# Mutations at the interface of a SecB minibinder

The starting design is a 65-residue minibinder modelled against the gammaproteobacterial protein-export protein SecB.

Target sequence: MQPIQDSSSARQLQILKLYLKDASFELPMGAALFGLNAQPAMKVDMDHNATQINAEQYEAVLRVSVTAQIEGKTAFMVEVHQAGLFLVKGLNTMELDAVTNAFFPNALFPYAREAVSDLVGKGGLPQLLLAPVNFDLLYAQRLQQRQAGAAKPTA

Starting binder sequence: MRIRTEAAFRSEEEFEEAKREMEEEERRRREEGDDDDDDDGYVAVLEFYIEFNGEPWYLLARVSR

Here is the predicted structure of the unmutated complex.
């Protein structure tokens, strides 16, 4: 049985371009916000997807949304759609799964984080920093649960 | 992959208690065998926080497909 020949020389994973597809910031309370001393309630929501553009290229988008509320009213809201165009060649199904669920969001997150901080600053607000997220760890946890679930008999 | 904040805390102690409660709730749901398409029974505890004006918010998040 011959081993799989030499496809590793064609294997590539590269960032071709980084760009914001969409960005929004809202300050619904306006100036009234600046007179408040209340501690906001914070929510962060993220998701990501990857779309194959052609045989070798993917567009990945990481959406990050931060909403701050004071007594049920929105103090500020920011959402960014951080995108990247990626060259992907010579990867098998398992490698592609890891790329789309870990590599792409890891590559995009620092730029999304900066965009969020920048927009919040343009609202005249104190600095907001999103802590780093380790998408490799999250992906590993998902794989572990997937394996455990697959081996489990039905109740 | 989707990450959604379920709760935010200013105290690490309150965060850890809420984390344990969330994990127990997910375990209980799995034991009841009521598994819809909207919930994969997955709980990822993400120690994720926002720093705002130099102060932290500890976030408890759910990770799903």
């Amino acid at each position: 049985m011959q081993p799989i020949q030499d496809s590793s020389s064609a294997r590539q994973l590269q960032i071709l371009k980084l760009y914001l597809k969409d960005a929004s910031f809202e300050l619904p309370m306006g100036a009234a916000l600046f007179g408040l001393n209340a501690q906001p309630a914070m929510k962060v929501d993220m998701d990501h997807n990857a779309t194959q553009i052609n045989a070798e290229q993917y567009e990945a988008v990481l959406r990050v949304s931060v909403t701050a509320q004071i007594e049920g009213k929105t103090a500020f809201m920011v959402e960014v759609h951080q995108a990247g165009l990626f060259l992907v060649k010579g990867l098998n199904t398992m490698e592609l799964d890891a790329v789309t669920n870990a590599f792409f969001p890891n590559a995009l997150f620092p730029y999304a984080r900066e965009a969020v901080s920048d927009l919040v600053g343009k609202g005249g607000l104190p600095q907001l920093l999103l802590a780093p997220v380790n998408f490799d760890l999250l992906y590993a946890q998902r794989l572990q649960q997937r394996q455990a679930g697959a081996a489990k008999p039905t109740a | 992959m989707r990450i959604r904040t379920e709760a935010a805390f200013r105290s690490e102690e309150e965060f850890e208690e809420a984390k344990r409660e969330m994990e127990e709730e997910e375990r209980r749901r799995r034991e009841e065998g009521d598994d819809d398409d909207d919930d994969d029974g997955y709980v990822a505890v993400l120690e994720f926080y926002i720093e705002f004006n130099g102060e932290p918010w500890y976030l408890l998040a759910r990770v799903s497909r």

The binder's first strand pairs through backbone hydrogen bonds with the target strand running from Val44 to His48, while its second strand and the following loop pair with target Gln127 to Ala131. Hydrophobic side chains pack alongside, and the binder also reaches the target helix bearing Leu138, Arg142 and Gln145. All structures here, and every gain, loss or lack of change, are estimated by computation rather than measured.

## R2I

Binder Arg2 lies against target Asp47. With isoleucine there, predicted binding is essentially unchanged. Ile2 keeps the contact, suggesting that the positive charge contributes little. The starting design remains the running best.

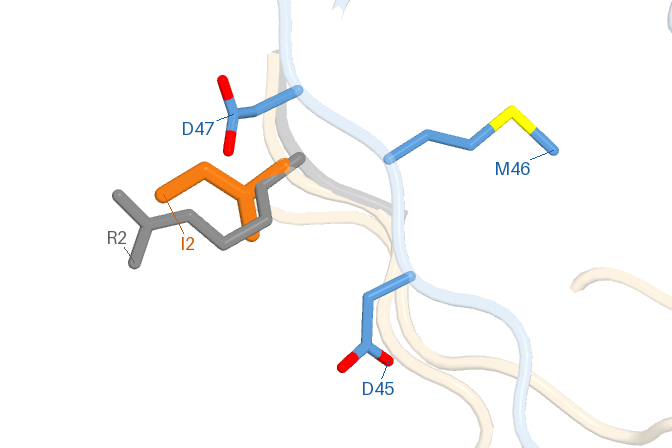
R2I near target Asp45, Met46 and Asp47, with the old side chain gray, the new one orange and target residues blue. These views use one predicted model apiece and draw its polar contacts as dashes; the text goes by what most predictions agree on, which may be fewer bonds.

## I3K + R65W

Binder Ile3 pairs with the backbone of target Met46 and packs against Phe135 and Leu138; binder Arg65 sits near the like-charged target Arg142. The mutant is predicted to bind more weakly and is dropped. Its placement is uncertain, but a lysine among hydrophobic groups could cost more than relieving the repulsion gains.

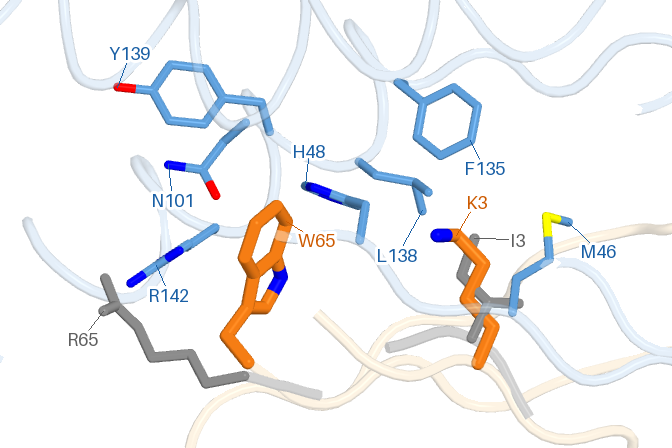
I3K + R65W near target Met46, Phe135, Leu138 and Arg142.

## Y49M

Binder Tyr49 rests on target Ala131 and hydrogen-bonds to it, backbone to backbone. Methionine leaves the prediction about level and is not adopted. Both interactions persist, so the aromatic ring appears dispensable.

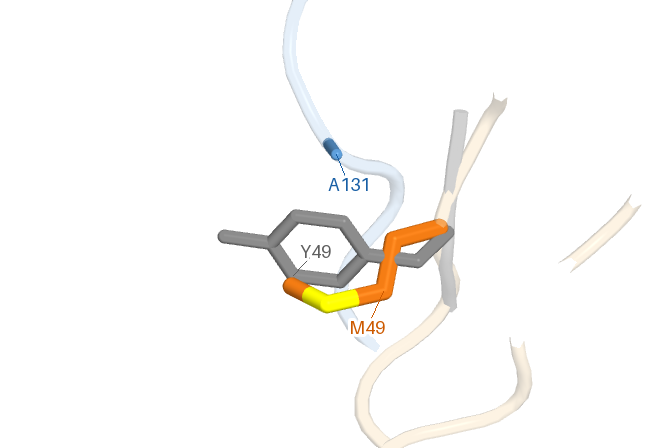
Y49M beside target Ala131.

## Y42E

Binder Tyr42 lies against target Arg142 and Gln145. Glutamate makes no appreciable difference to predicted binding and is not kept. It only grazes Gln145 and forms no salt bridge with Arg142, suggesting that the lost packing matters little.

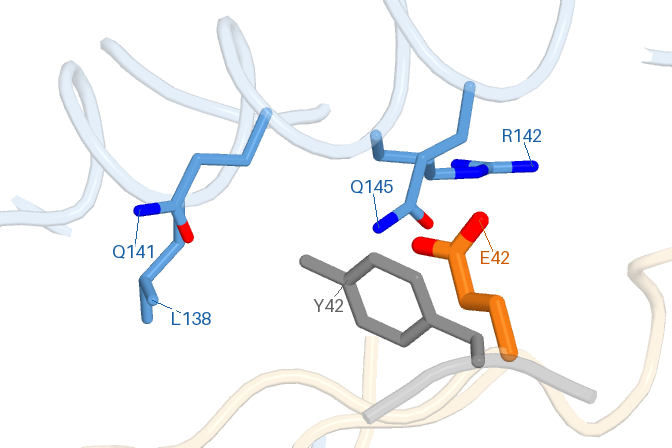
Y42E near target Leu138, Gln141, Arg142 and Gln145.

## R4E + N53L

Binder Arg4 brushes target Val44 and Asp45, while binder Asn53 touches target Pro126 and pairs with the Gln127 backbone. This mutant comes out behind in the prediction and is discarded. No reliable pose emerges. Glutamate may be repelled by Asp45, or leucine may suit the binder's loop less well than asparagine.

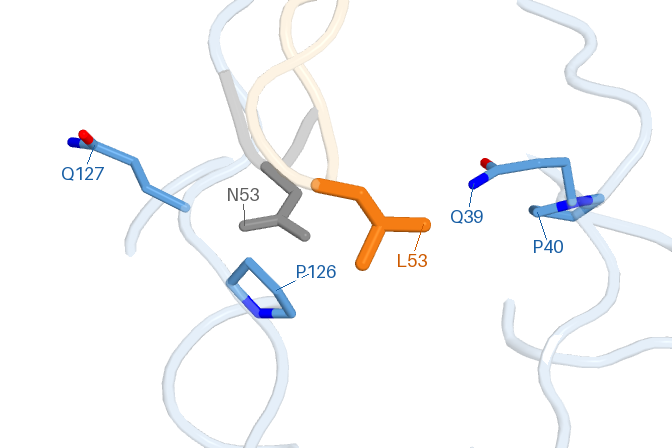
N53L near target Gln39, Pro40, Pro126 and Gln127.

## E51D + N53F

Binder Glu51 packs against target Leu129 and pairs with its backbone, just before binder Asn53 meets target Pro126 and Gln127. Weaker binding is predicted, and the running best stands. The model cannot place the mutant confidently. Aspartate is a poor strand former and phenylalanine lacks asparagine's aptitude for turns, so either might disturb the pairing.

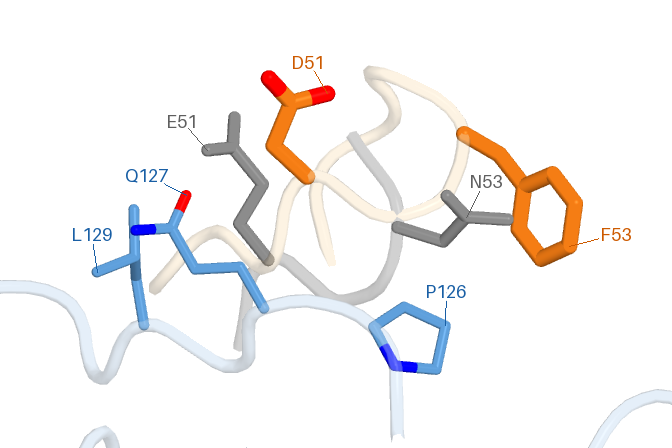
E51D + N53F, laid onto the earlier design's pose, with target Pro126, Gln127 and Leu129.

## A8K + A44R

Binder Ala8 lightly touches target Met42, as binder Ala44 does target Leu138 and Gln141. The mutant is predicted to bind more weakly and is set aside. Its pose is unresolved, though long, charged side chains may fit poorly beside these largely hydrophobic neighbours.

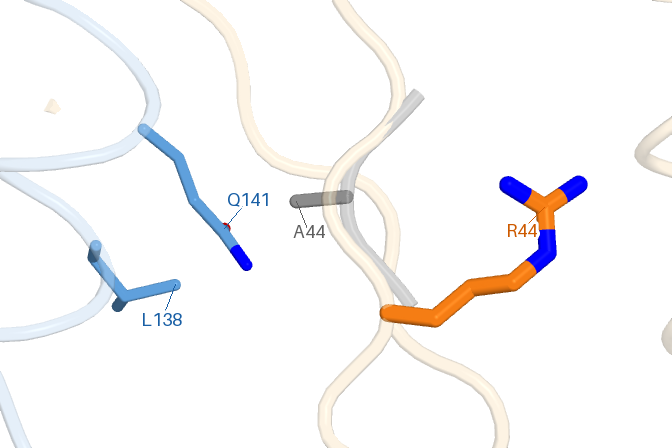
A44R beside target Leu138 and Gln141.

## T5E + V43N + I50W

Binder Thr5 packs on target Lys43 and Val44 and hydrogen-bonds to the Val44 backbone. Binder Val43 grazes target Gln145, and binder Ile50 nestles among target Met42, Val44, Leu128 and Leu130. The mutant falls far behind in the prediction and is abandoned. Without a dependable pose, overcrowding by tryptophan and loss of the threonine hydroxyl are both plausible causes.

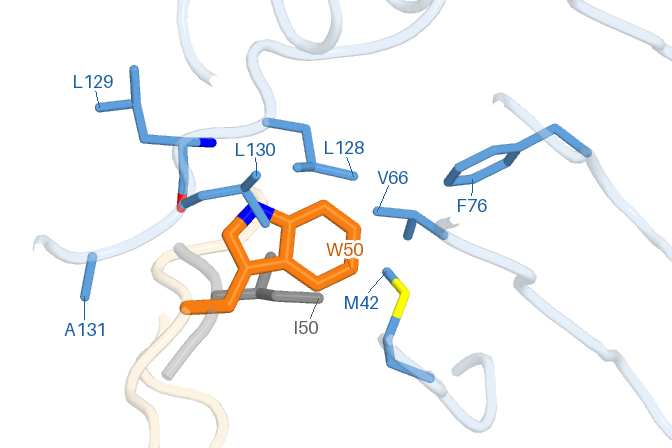
I50W, laid onto the earlier design's pose, among target Met42, Phe76, Leu128 and Leu130.

## A8S + G41S

Binder Ala8 just reaches target Met42, and binder Gly41 has no lasting target contact. With serine at both, the mutant is predicted to bind more tightly and becomes the running best. Ser8 hydrogen-bonds to the Met42 backbone, while Ser41 still makes no consistent contact. The new bond is a likely contributor, although Ser41 could also help by restraining its loop.

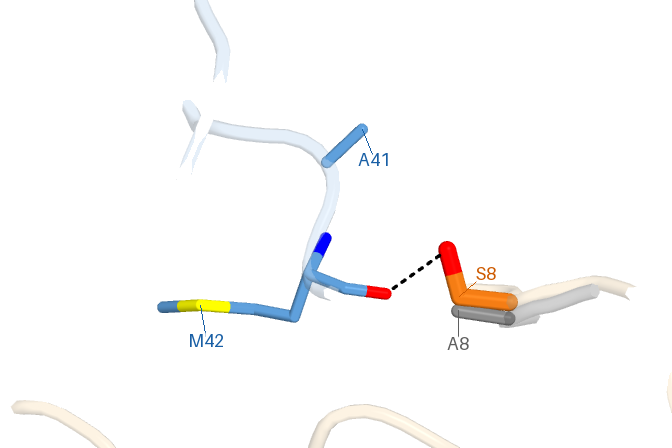
A8S beside target Ala41 and Met42.

## F48I

In the running best, binder Phe48 packs against target Val44 and Met46. The isoleucine mutant comes out far ahead in the prediction and is carried forward. Ile48 retains only the Val44 contact, but binder Arg4 gains a hydrogen bond to the target Met46 backbone and a salt bridge with Asp47. Binder Met1 shifts its packing from target His48 and Leu138 to Phe135. The smaller, strand-favoring side chain may let the neighbouring strand settle more closely.

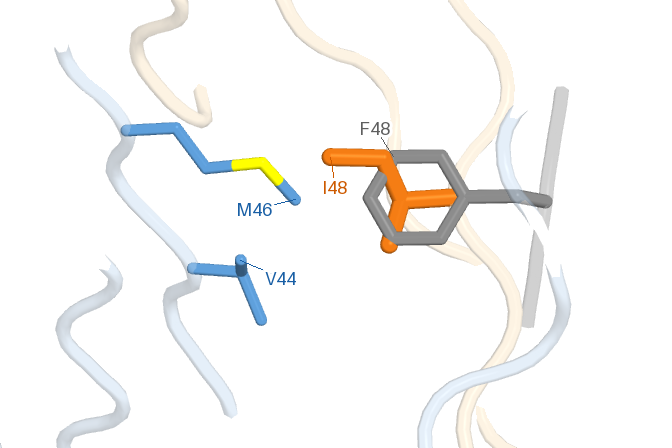
F48I beside target Val44 and Met46.

## E51H + E55Q + W57I

Binder Glu51 packs and pairs with target Leu129, and binder Glu55 has no stable contact. Binder Trp57 covers target Gln39, Pro40 and Met42 and hydrogen-bonds to the Pro40 backbone. Predicted binding is weaker, so the running best is retained. His51 keeps only the backbone pairing, Gln55 stays unengaged, and Ile57 reaches just Met42. Losing the indole's broad surface and hydrogen bond may be responsible, though binder Arg4 also loses its new bonds.

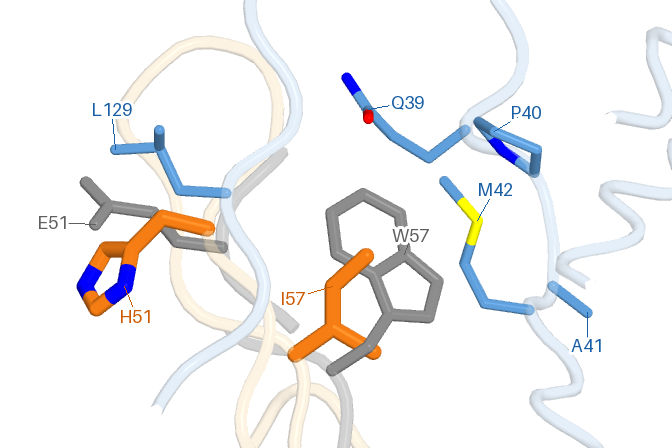
W57I + E51H near target Gln39, Pro40, Met42 and Leu129.

## I3L + F52L + N53R

Binder Ile3 packs and pairs with target Met46. Binder Phe52 sits among target Met42, Phe76, Pro126 and Leu128, and binder Asn53 meets target Pro126 and Gln127. The mutant is predicted to bind much more weakly and is rejected. Leu3 preserves its contacts, but Leu52 touches only Pro126, and Arg53 gives up the Gln127 pairing to skim target Asn37 and Gln39. Binder Arg4 again loses its bonds. An underfilled hydrophobic patch and a loosened loop probably contribute.

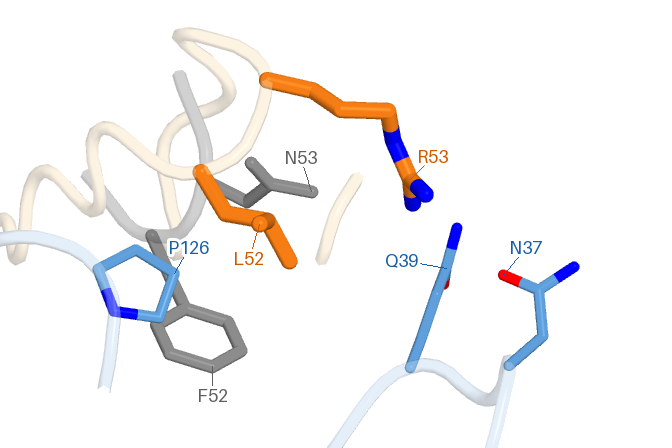
F52L + N53R, with the old binder laid onto the new pose, near target Asn37, Gln39 and Pro126.

## V43S + I50V + E51H

The backbone of binder Val43 now hydrogen-bonds to target Gln145. Binder Ile50 contacts target Met42, Val44, Leu128 and Leu130, and binder Glu51 packs and pairs with target Leu129. Tighter binding is predicted, making this mutant the running best. Ser43 and His51 keep the backbone bonds, though His51 no longer packs on Leu129, and Val50 touches only the two leucines. These reduced contacts do not explain the gain, and no single mutation can be credited. E51H, present in an earlier mutant that fell behind, is evidently tolerable in this combination.

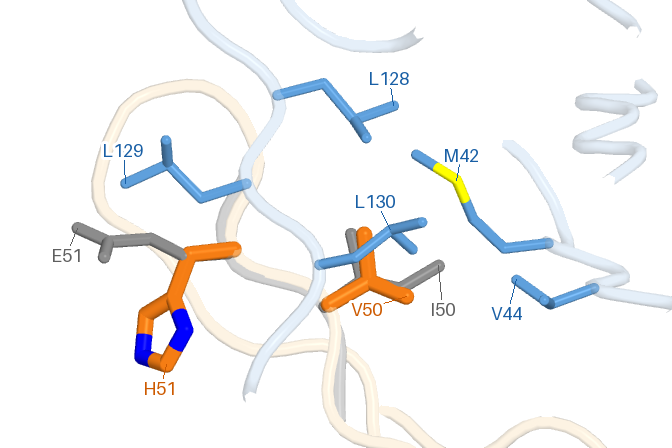
I50V + E51H near target Met42, Val44, Leu128, Leu129 and Leu130.

## Y42F + L59I

Binder Tyr42 hydrogen-bonds to the target Leu138 backbone and rests on Arg142 and Gln145; binder Leu59 spans target Met42, Lys43 and Val44. The prediction scarcely moves, and neither mutation is kept. Phe42 loses the hydrogen bond but adds packing on Gln141, while Ile59 lets go of Lys43. The tyrosine hydroxyl seems unnecessary.

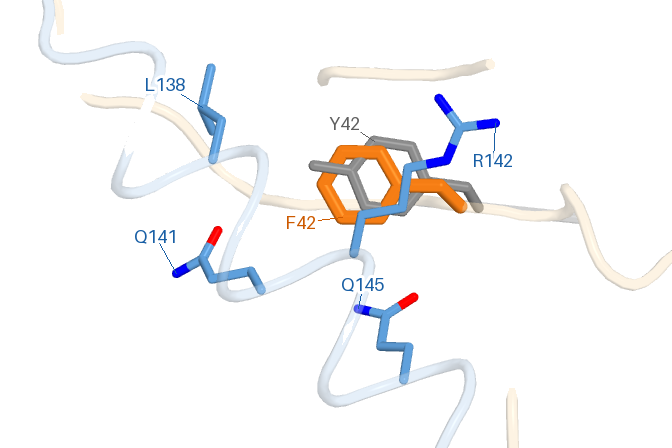
Y42F near target Leu138, Gln141, Arg142 and Gln145.

## Y42F + Y49E + L59I

The same pair is joined by a mutation at binder Tyr49, which pairs with the target Ala131 backbone. This mutant also comes out level in the prediction and is not retained. Phe42 packs as before, Ile59 touches only target Met42, and Glu49 maintains the pairing. As with methionine, the backbone appears to do the work at position 49.

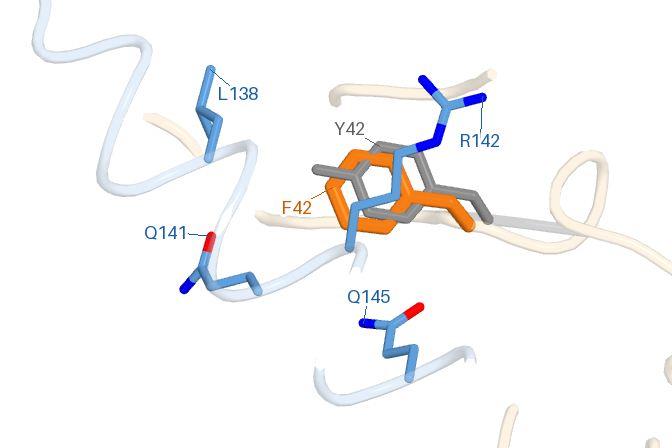
Y42F with target Leu138, Gln141, Arg142 and Gln145.

## L59I

Binder Leu59, lying across target Met42, Lys43 and Val44, is now mutated alone. Predicted binding is about the same, and the running best stays. Ile59 keeps Met42 and Val44, so either isomer seems adequate for this hydrophobic surface.

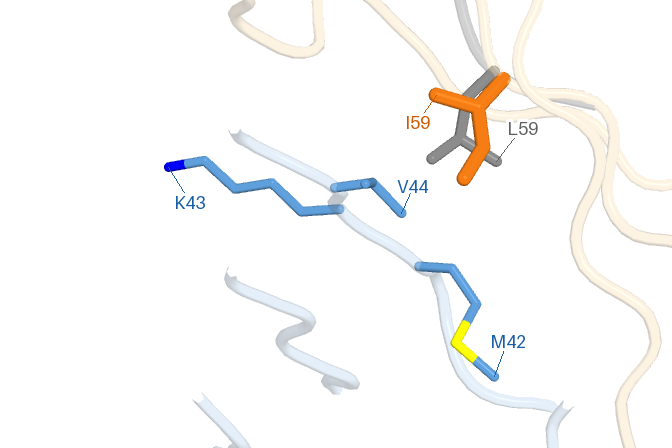
L59I beside target Met42, Lys43 and Val44.

## The final design

The best design overall carries A8S + G41S + V43S + F48I + I50V + E51H. It has a confidently modelled interface and is predicted to bind much more tightly than the starting design.

Final binder sequence: MRIRTEASFRSEEEFEEAKREMEEEERRRREEGDDDDDDDSYSAVLEIYVHFNGEPWYLLARVSR

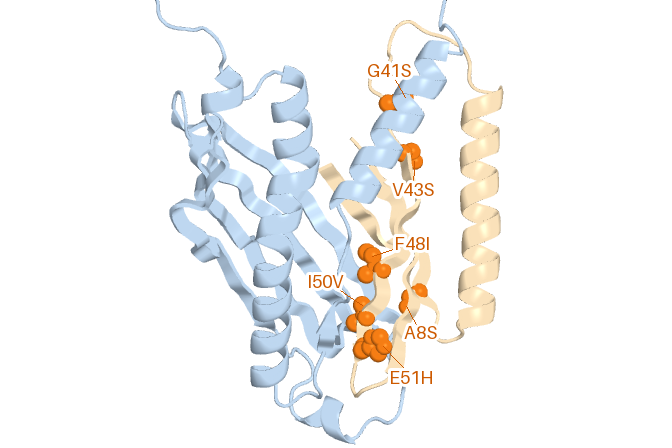
The final complex, with the target pale blue, the binder pale orange and the side chains that differ from the start as orange spheres.

## What SecB asks of a binder

The predictions favor backbone pairing along both target segments: binder positions 1, 3 and 5 with target His48, Met46 and Val44, and positions 49, 51 and 53 with target Ala131, Leu129 and Gln127. Between them, they favor compact, branched hydrophobic residues, with binder Ile48 on target Val44 and valine or isoleucine at 50 on target Leu128 and Leu130. F48I is the only gain traced to a single mutation.

Large aromatics appear better placed at binder 52, against target Phe76 and Pro126, and at 57, over target Pro40 and Met42. The favored polar contacts are binder Ser8 and Thr5 with the target backbone, and binder Arg4 with target Asp47. Binder positions 2, 42, 49 and 59 tolerate the replacements tried.

The changes to avoid are known only from combined mutations, so each is provisional. In the binder, the predictions disfavor long, charged residues at 3, 8 and 44, glutamate at 4 or 5, tryptophan at 50, smaller side chains at 52 or 57, and replacement of Asn53.